Minibinder variants against a LuxR-family regulator from Treponema

The binder covered a mixed surface of helices, strands and neighbouring loops, where hydrophobic side chains lay among charged and polar ones. This surface belonged to a LuxR-family two-component transcriptional regulator from Treponema, and the sequence used may be a single domain of that protein.

Target sequence: MLPDLVISDLNFSGDDAGFDFIAKLHSLYPELKIIVYSMFFSAGMVQTAIQNGAAGYISKNAPSDELIECMENAFSGKTFVQKELRENLVKFNSFTDALTQREKQVMALILQNFSNMQIAEKLQIRQRAVENYISSIYEKTGINDKKEFISQFGK

Starting minibinder, 64 residues: MSLREQLEKAVEAMKKEMKEAEEEGNEEEEIVQIYPAKEEIDGKPKFVVEARTPSGRRKRIVIN

Here is the predicted structure of the unmutated complex.
């Protein structure tokens, strides 16, 4: 028997494969509601989880009432993000509206302060391709400083 | 008991188990699965909440 809902920590095995796990689970079981329940909550992580099919994203430090509200909304077919994270997500989405899905993935890793080499390893692409994506992101957003990106969207 | 009250009890039990595991120094992740109950109680569908603790035990809570 399949569950109706899963609450899952992104860091299952101590690596970043949690996003791919969400996408695979959602692809195999489109009716399954997946709620991310994590200590890690940047706007980029939240957006990636939602893009991969999560029904909700809640911090482990959030009040229990918010997790319960998230579960109720998921059963109703609605996506729920913790209220404290919503403002940052809205800002992130508005700022990244012109970015491609791949560019958004790269930006999410920039916001976690990964190096170009680490980004290349995580996305299984060449470091030169990462450099090209970063250049495109800077051109589209008008921000040309990693620290400024992190300052505006990394919280 | 309403769905919300049932979920409140389940989440409290889940959080207690996770906190106890953390205090034992375990870094294991918790997965909570919610199933529709096979059997109706009082003619209404119910839920079964299953959580896996770091010790490997499964905890099942029937939500009425």
């Amino acid at each position: 028997m399949l569950p109706d809902l899963v609450i899952s920590d992104l860091n299952f095995s101590g690596d970043d494969a949690g996003f791919d796990f969400i996408a695979k689970l959602h692809s195999l079981y489109p009716e399954l509601k997946i709620i991310v329940y994590s200590m890690f909550f940047s706007a980029g992580m939240v957006q990636t989880a939602i893009q991969n099919g999560a029904a909700g994203y809640i911090s482990k430090n959030a009040p229990s009432d918010e997790l319960i509200e998230c579960m109720e909304n998921a059963f109703s077919g609605k996506t729920f993000v913790q209220k404290e994270l919503r403002e940052n997500l809205v800002k992130f989405n508005s700022f990244t509206d012109a970015l491609t899905q791949r560019e958004k993935q790269v930006m999410a890793l920039i916001l976690q302060n990964f190096s170009n080499m680490q980004i290349a390893e995580k996305l299984q692409i060449r470091q030169r391709a990462v450099e090209n994506y970063i250049s495109s992101i800077y051109e589209k957003t008008g921000i040309n400083d990693k620290k400024e990106f992190i300052s505006q969207f990394g919280k | 008991m309403s769905l919300r009250e049932q979920l409140e009890k389940a989440v409290e039990a889940m959080k207690k188990e996770m906190k106890e595991a953390e205090e034992e120094g375990n870094e294991e992740e918790e997965i909570v699965q919610i199933y529709p109950a096979k059997e109706e109680i009082d003619g209404k569908p119910k839920f079964v909440v299953e959580a896996r603790t770091p010790s490997g035990r499964r905890k099942r809570i029937v939500i009425n």

All structures and binding outcomes here came from prediction, and none was measured. The starting design, which could not be placed on the target with confidence, served as the first running best.

Mutant 1. With L7I, in the binder's first helix, the modelled complex seemed more loosely bound. Isoleucine kept the size and hydrophobicity of leucine but moved the branch next to the backbone. Neither design had a reliable placement, so contacts could not explain the loss.

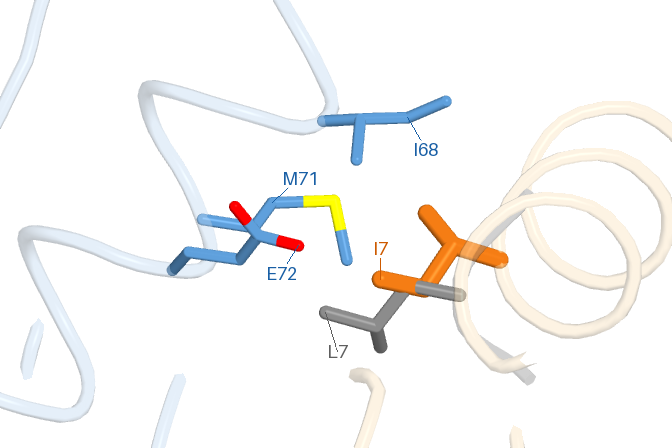
L7I, with the old side chain in gray, the new one in orange, and target Ile68, Met71 and Glu72 in blue. The close-ups each come from a single predicted structure, whose polar contacts are dashed; the description keeps to bonds found in a majority of the models.

Mutant 2. Once L7V and I31L were introduced, the design became a weaker binder in the prediction. Valine shortened the helix side chain, while leucine reshaped a hydrophobic one in a loop. The binding mode stayed uncertain, though valine shares with isoleucine a branching that suits helices less well than leucine's.

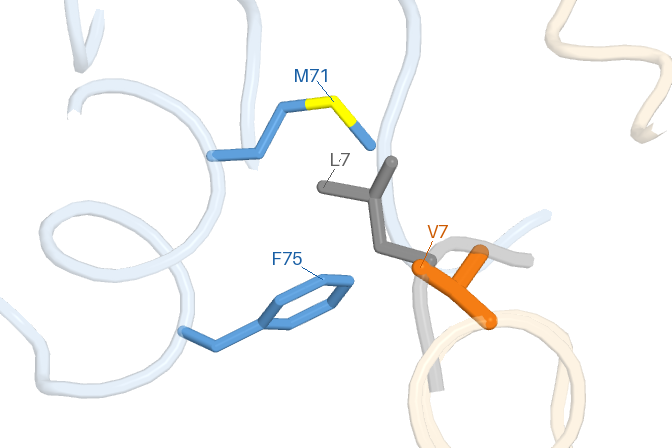
L7V near target Met71 and Phe75, with the old binder laid onto the new pose.

Mutant 3. Against the target, the R4M, L7K and I31L variant was predicted to perform worse than the running best. The first helix lost a positive charge at position 4 and gained one at the formerly hydrophobic position 7. No trustworthy interface emerged to show which change mattered.

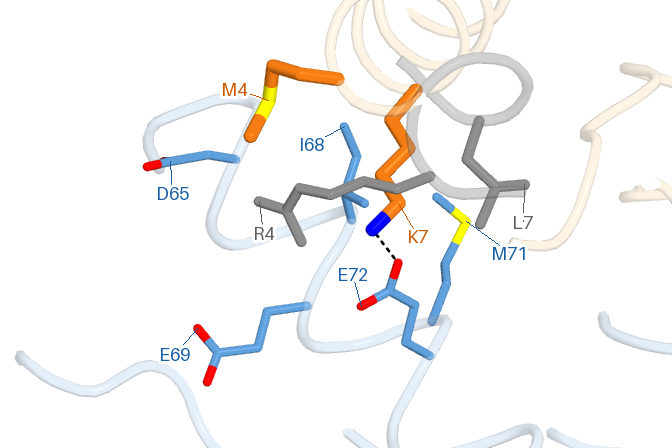
L7K and R4M with target Asp65, Ile68, Glu69, Met71 and Glu72.

Mutant 4. With R4V in place, the binder was expected to underperform the running best. A long, charged helix residue became short and branched. Either the lost charge or valine's lower helix propensity might have been responsible, but there were no dependable contacts to consult.

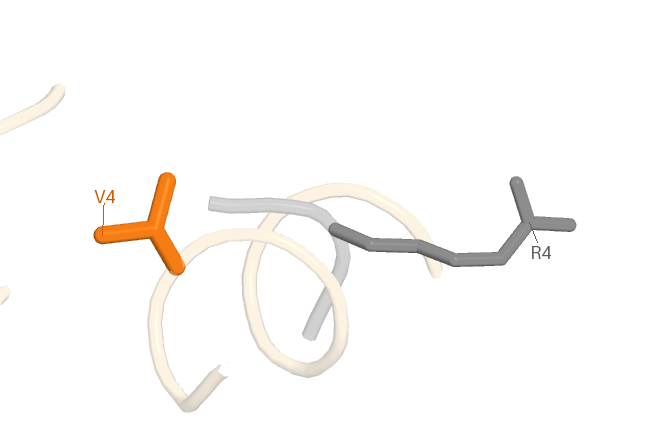
R4V, with the old binder laid onto the new pose and no target residue close enough to draw.

Mutant 5. The computed result for K15V with I31R was poorer binding to the target. The pair removed a positive charge from the first helix and put one at a hydrophobic loop position. The binder's placement remained unresolved, as did the cause.

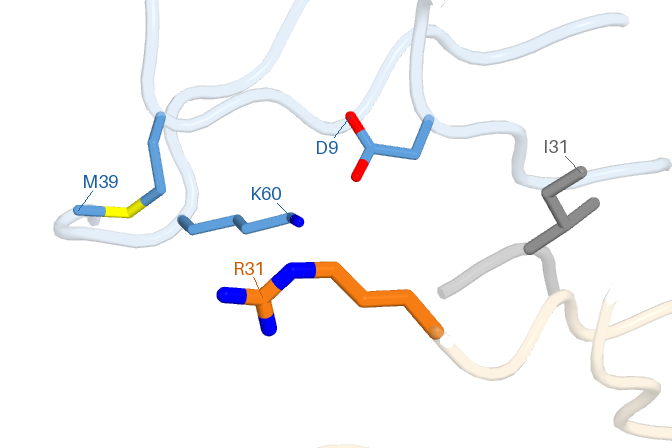
I31R near target Asp9, Met39 and Lys60, with the old binder laid onto the new pose.

Mutant 6. With R4V, E30N and Y35T, the predicted complex seemed less tightly bound. The binder's loop lost a negative charge and its first strand lost an aromatic ring. R4V had already been unfavorable alone, and without a credible interface the other changes could not be judged.

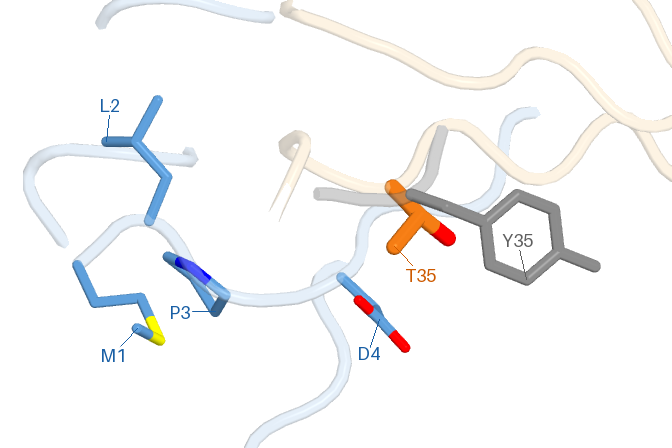
Y35T beside target Met1, Leu2, Pro3 and Asp4.

Mutant 7. Once I31L was introduced alone, predicted binding became neither tighter nor weaker. The binder could now be placed, with Leu31 resting against Val6 and Ser8 of a target strand, but this brought no clear advantage. The result suggested that the losses in mutants 2 and 3 came from their helix changes. The starting design remained the running best.

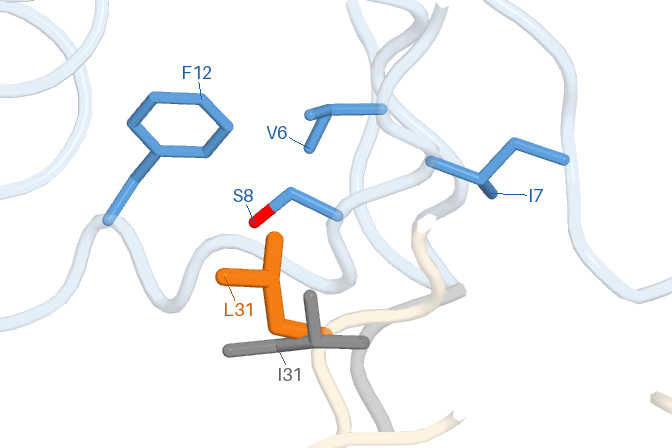
I31L with target Val6, Ile7, Ser8 and Phe12.

Mutant 8. The R4K, E8Y and M18L variant performed worse against the target than the running best in the model. All three changes lay in the first helix: one kept a positive charge, one replaced an acid with an aromatic ring, and one exchanged hydrophobic side chains. The docking was too uncertain to offer an explanation.

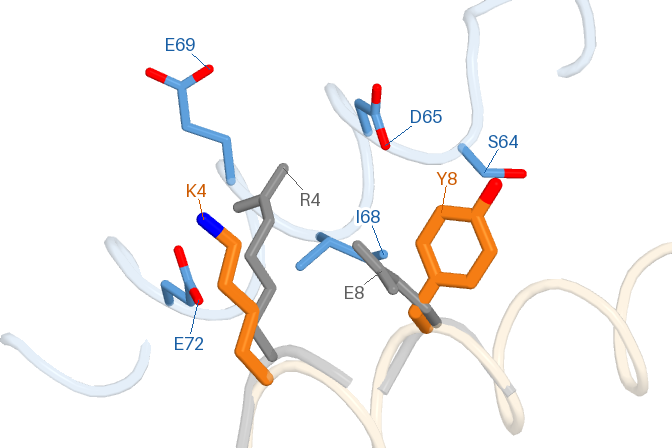
R4K and E8Y with target Ser64, Asp65, Ile68, Glu69 and Glu72.

Mutant 9. With E30R and A37Y in place, the binder was predicted to outperform the running best. It took up a defined position, in which loop residue Arg30 formed a salt bridge with target Asp9 and a hydrogen bond to the backbone of target Asn11. The original glutamate might have been repelled by that aspartate. Binder Tyr37, on the first strand, made no lasting contact, so the charge reversal was the likelier cause, although it was not tested alone. Both changes were carried forward.

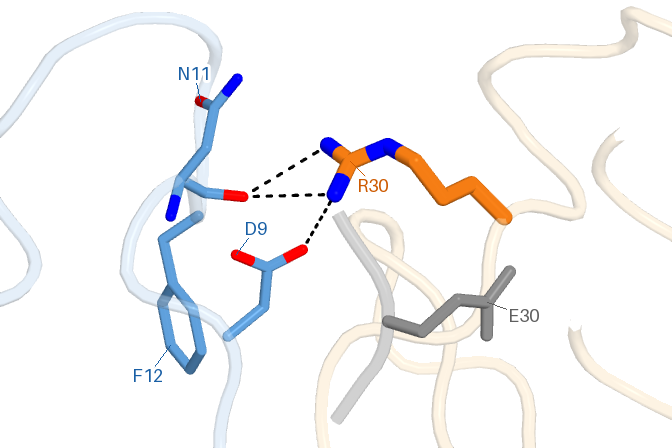
E30R near target Asp9, Asn11 and Phe12, with the old binder laid onto the new pose.

Mutant 10. By prediction, F47L made the design bind the target no differently. Neither phenylalanine nor leucine at this second-strand position touched the target consistently, which may be why the ring was dispensable here. The running best kept Phe47.

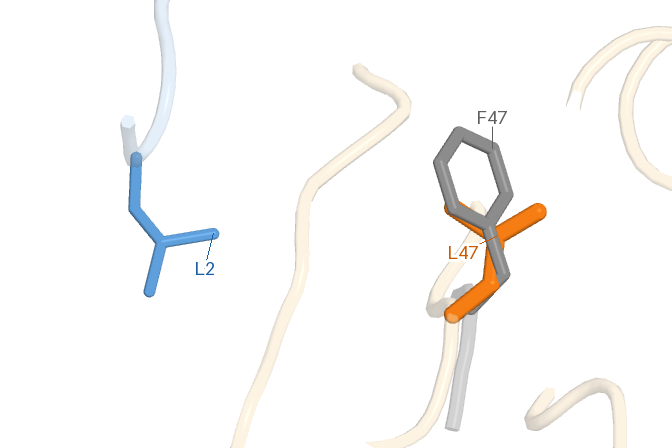
F47L with target Leu2.

Mutant 11. With Q33I, the modelled complex seemed far more loosely bound. Gln33, on the binder's first strand, had lain against target Ser8, Phe12 and Phe21, and after the change the binder could no longer be placed reliably. Isoleucine, shorter and branched near the backbone, perhaps could not fit that patch despite being more hydrophobic.

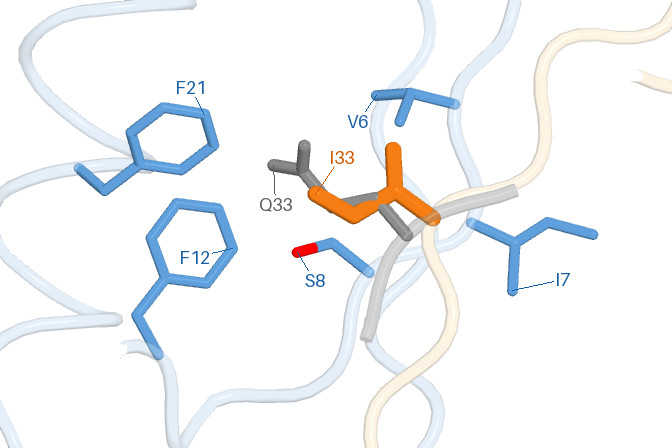
Q33I near target Val6, Ile7, Ser8, Phe12 and Phe21, with the variant laid onto the earlier pose.

Mutant 12. Once R4M, L7F and R30E were introduced, the design became a much weaker predicted binder and lost its defined position. Binder Arg4 had touched target Ile68 and paired with Glu72, binder Leu7 had sat against target Ile68 and Met71, and binder Arg30 had paired with target Asp9. The changes removed both arginines and put a bulky ring between the helices. Any of these could have contributed, and none was kept.

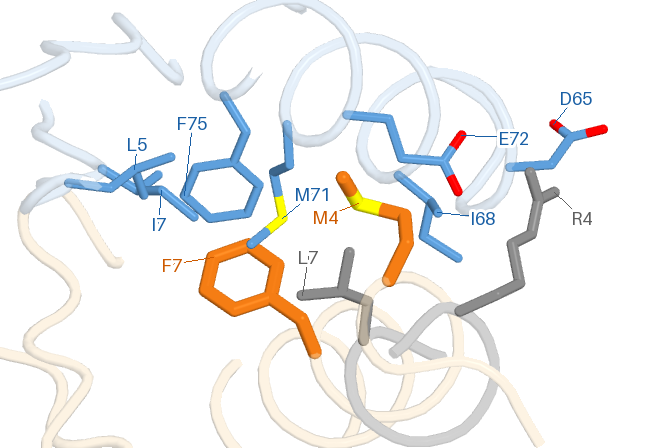
R4M and L7F near target Ile68, Met71, Glu72 and Phe75, with the variant laid onto the earlier pose.

Mutant 13. Against the target, the L7I, Y37Q and P54K variant was computed to perform better than the running best. Binder Ile7 kept leucine's contacts with target Ile68 and Met71 and also reached Glu72 and Phe75. In a binder loop, Lys54 leaned on target Phe12, where proline had made no stable contact, while position 37 had no persistent partner before or after. Broader packing plausibly helped, but no single change could be credited, especially as L7I alone had been unfavorable in the starting design. All three were carried forward.

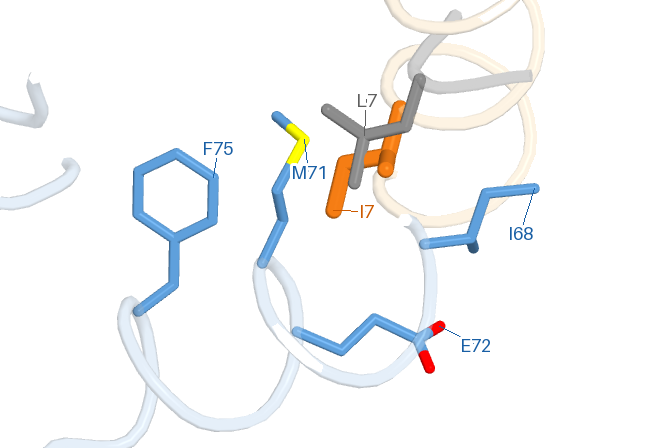
L7I with target Ile68, Met71, Glu72 and Phe75.

Mutant 14. With P36V in place, the binder was predicted to outperform the running best by a wide margin. Pro36, in the first strand, had touched target Leu5 and Met71. Val36 kept the Leu5 contact, gave up Met71 and formed backbone-to-backbone hydrogen bonds with target Asp4 and Leu5. Nearby, binder Tyr35 gained packing against target Pro3 and binder Lys38 a backbone hydrogen bond to target Asp4, while binder Leu3 lost contact with target Leu2. Proline lacks an amide hydrogen and disrupts sheets, so valine probably let the strand pairing between the proteins extend. This mutant became the running best.

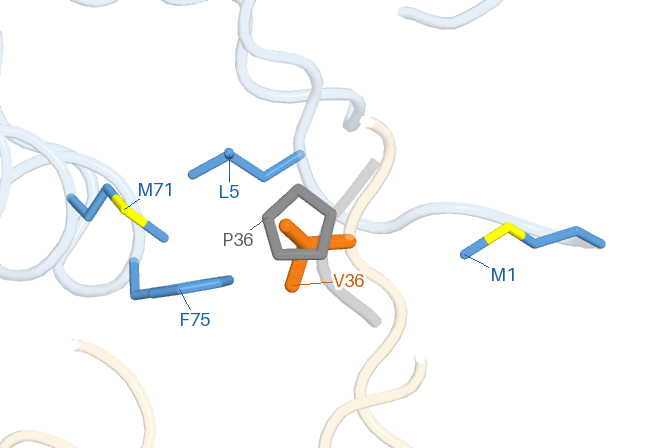
P36V with target Met1, Leu5, Met71 and Phe75.

Mutant 15. The prediction for L3V with Q33M was essentially unchanged binding. Leu3, in the binder's first helix, had only grazed target Phe75, and valine made no regular contact. Met33 retained glutamine's packing against target Ser8 and Phe21 and added Val6. Elsewhere, binder Arg4 met target Ile68 and binder Glu22 formed a salt bridge with target Lys60, without net benefit. Taken with mutant 11, this suggested that length and flexibility mattered more than polarity at position 33. Neither change was kept.

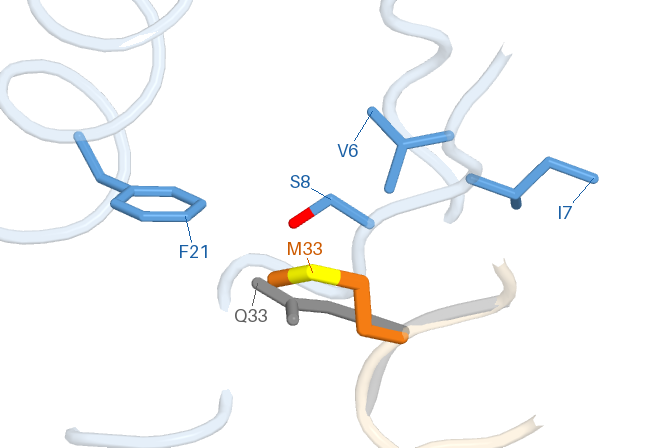
Q33M with target Val6, Ile7, Ser8 and Phe21.

Mutant 16. With R30P, the computed complex seemed more loosely bound. Binder Arg30 had paired with target Asp9 while lying close to the like charge of target Lys60, whereas proline had no sustained contact. The salt bridge appeared to be worth that repulsion, although proline might also have strained the loop. Arg30 stayed.

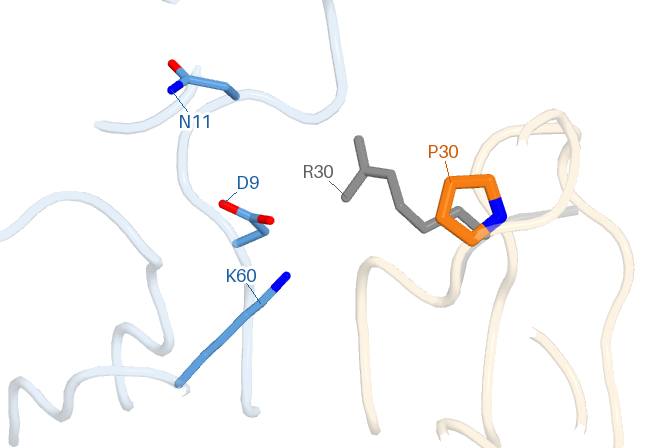
R30P with target Asp9, Asn11 and Lys60.

Mutant 17. Once Q37V was introduced, the design was expected to be neither a tighter nor a weaker binder. In the running best, Gln37 lay against target Met1 and Leu2, while valine touched Met1 and Pro3. Trading one contact at the target's N-terminus for another apparently made little difference, and Gln37 was retained.

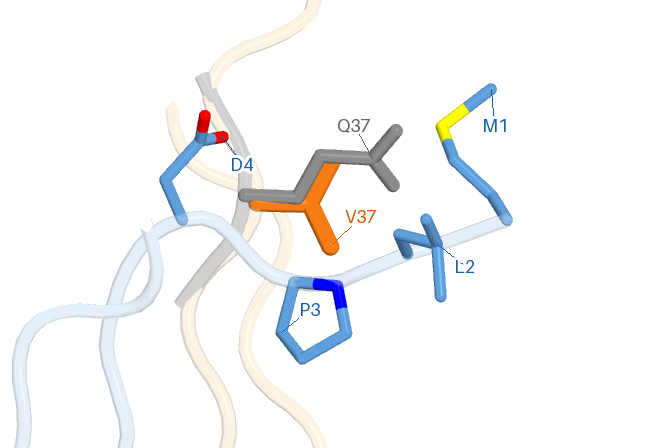
Q37V with target Met1, Leu2, Pro3 and Asp4.

The best design overall was mutant 14, which differed from the start by L7I, E30R, P36V, A37Q and P54K. It had a confidently modelled interface and was predicted to bind far better than the starting design.

Final sequence: MSLREQIEKAVEAMKKEMKEAEEEGNEEERIVQIYVQKEEIDGKPKFVVEARTKSGRRKRIVIN

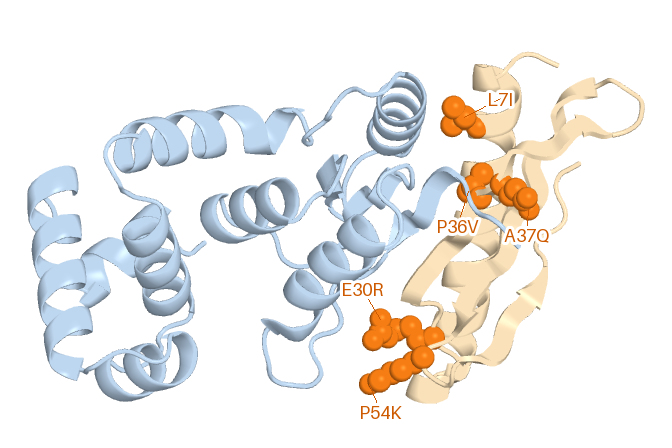
The whole final complex, with the target in pale blue, the binder in pale orange and the side chains that differ from the start as orange spheres.

The predictions favored a binder that paired a strand with the target's first strand. Binder Val32, Ile34, Val36 and Lys38 made backbone hydrogen bonds along target Asp4 to Asp9, and the clearest single gain came from strand-forming valine at position 36. Position 33 suited a long, unbranched side chain, glutamine or methionine, against target Ser8 and Phe21, while position 37 accepted glutamine or valine. In the preceding loop, arginine was preferred at position 30, opposite target Asp9.

Beside the strand, the favored design laid its first helix against the target, with hydrophobic Ile7, Val11 and Met14 together covering target Leu67, Ile68, Met71 and Phe75, and binder Arg4 pairing with target Glu72. The choice between leucine and isoleucine at position 7 may have depended on the rest of the design. The predictions argued against proline at binder positions 30 and 36, isoleucine at 33 and valine at 4. Less certainly, since they were judged only alongside other changes, they also disfavored glutamate at 30 and valine, lysine or phenylalanine at 7.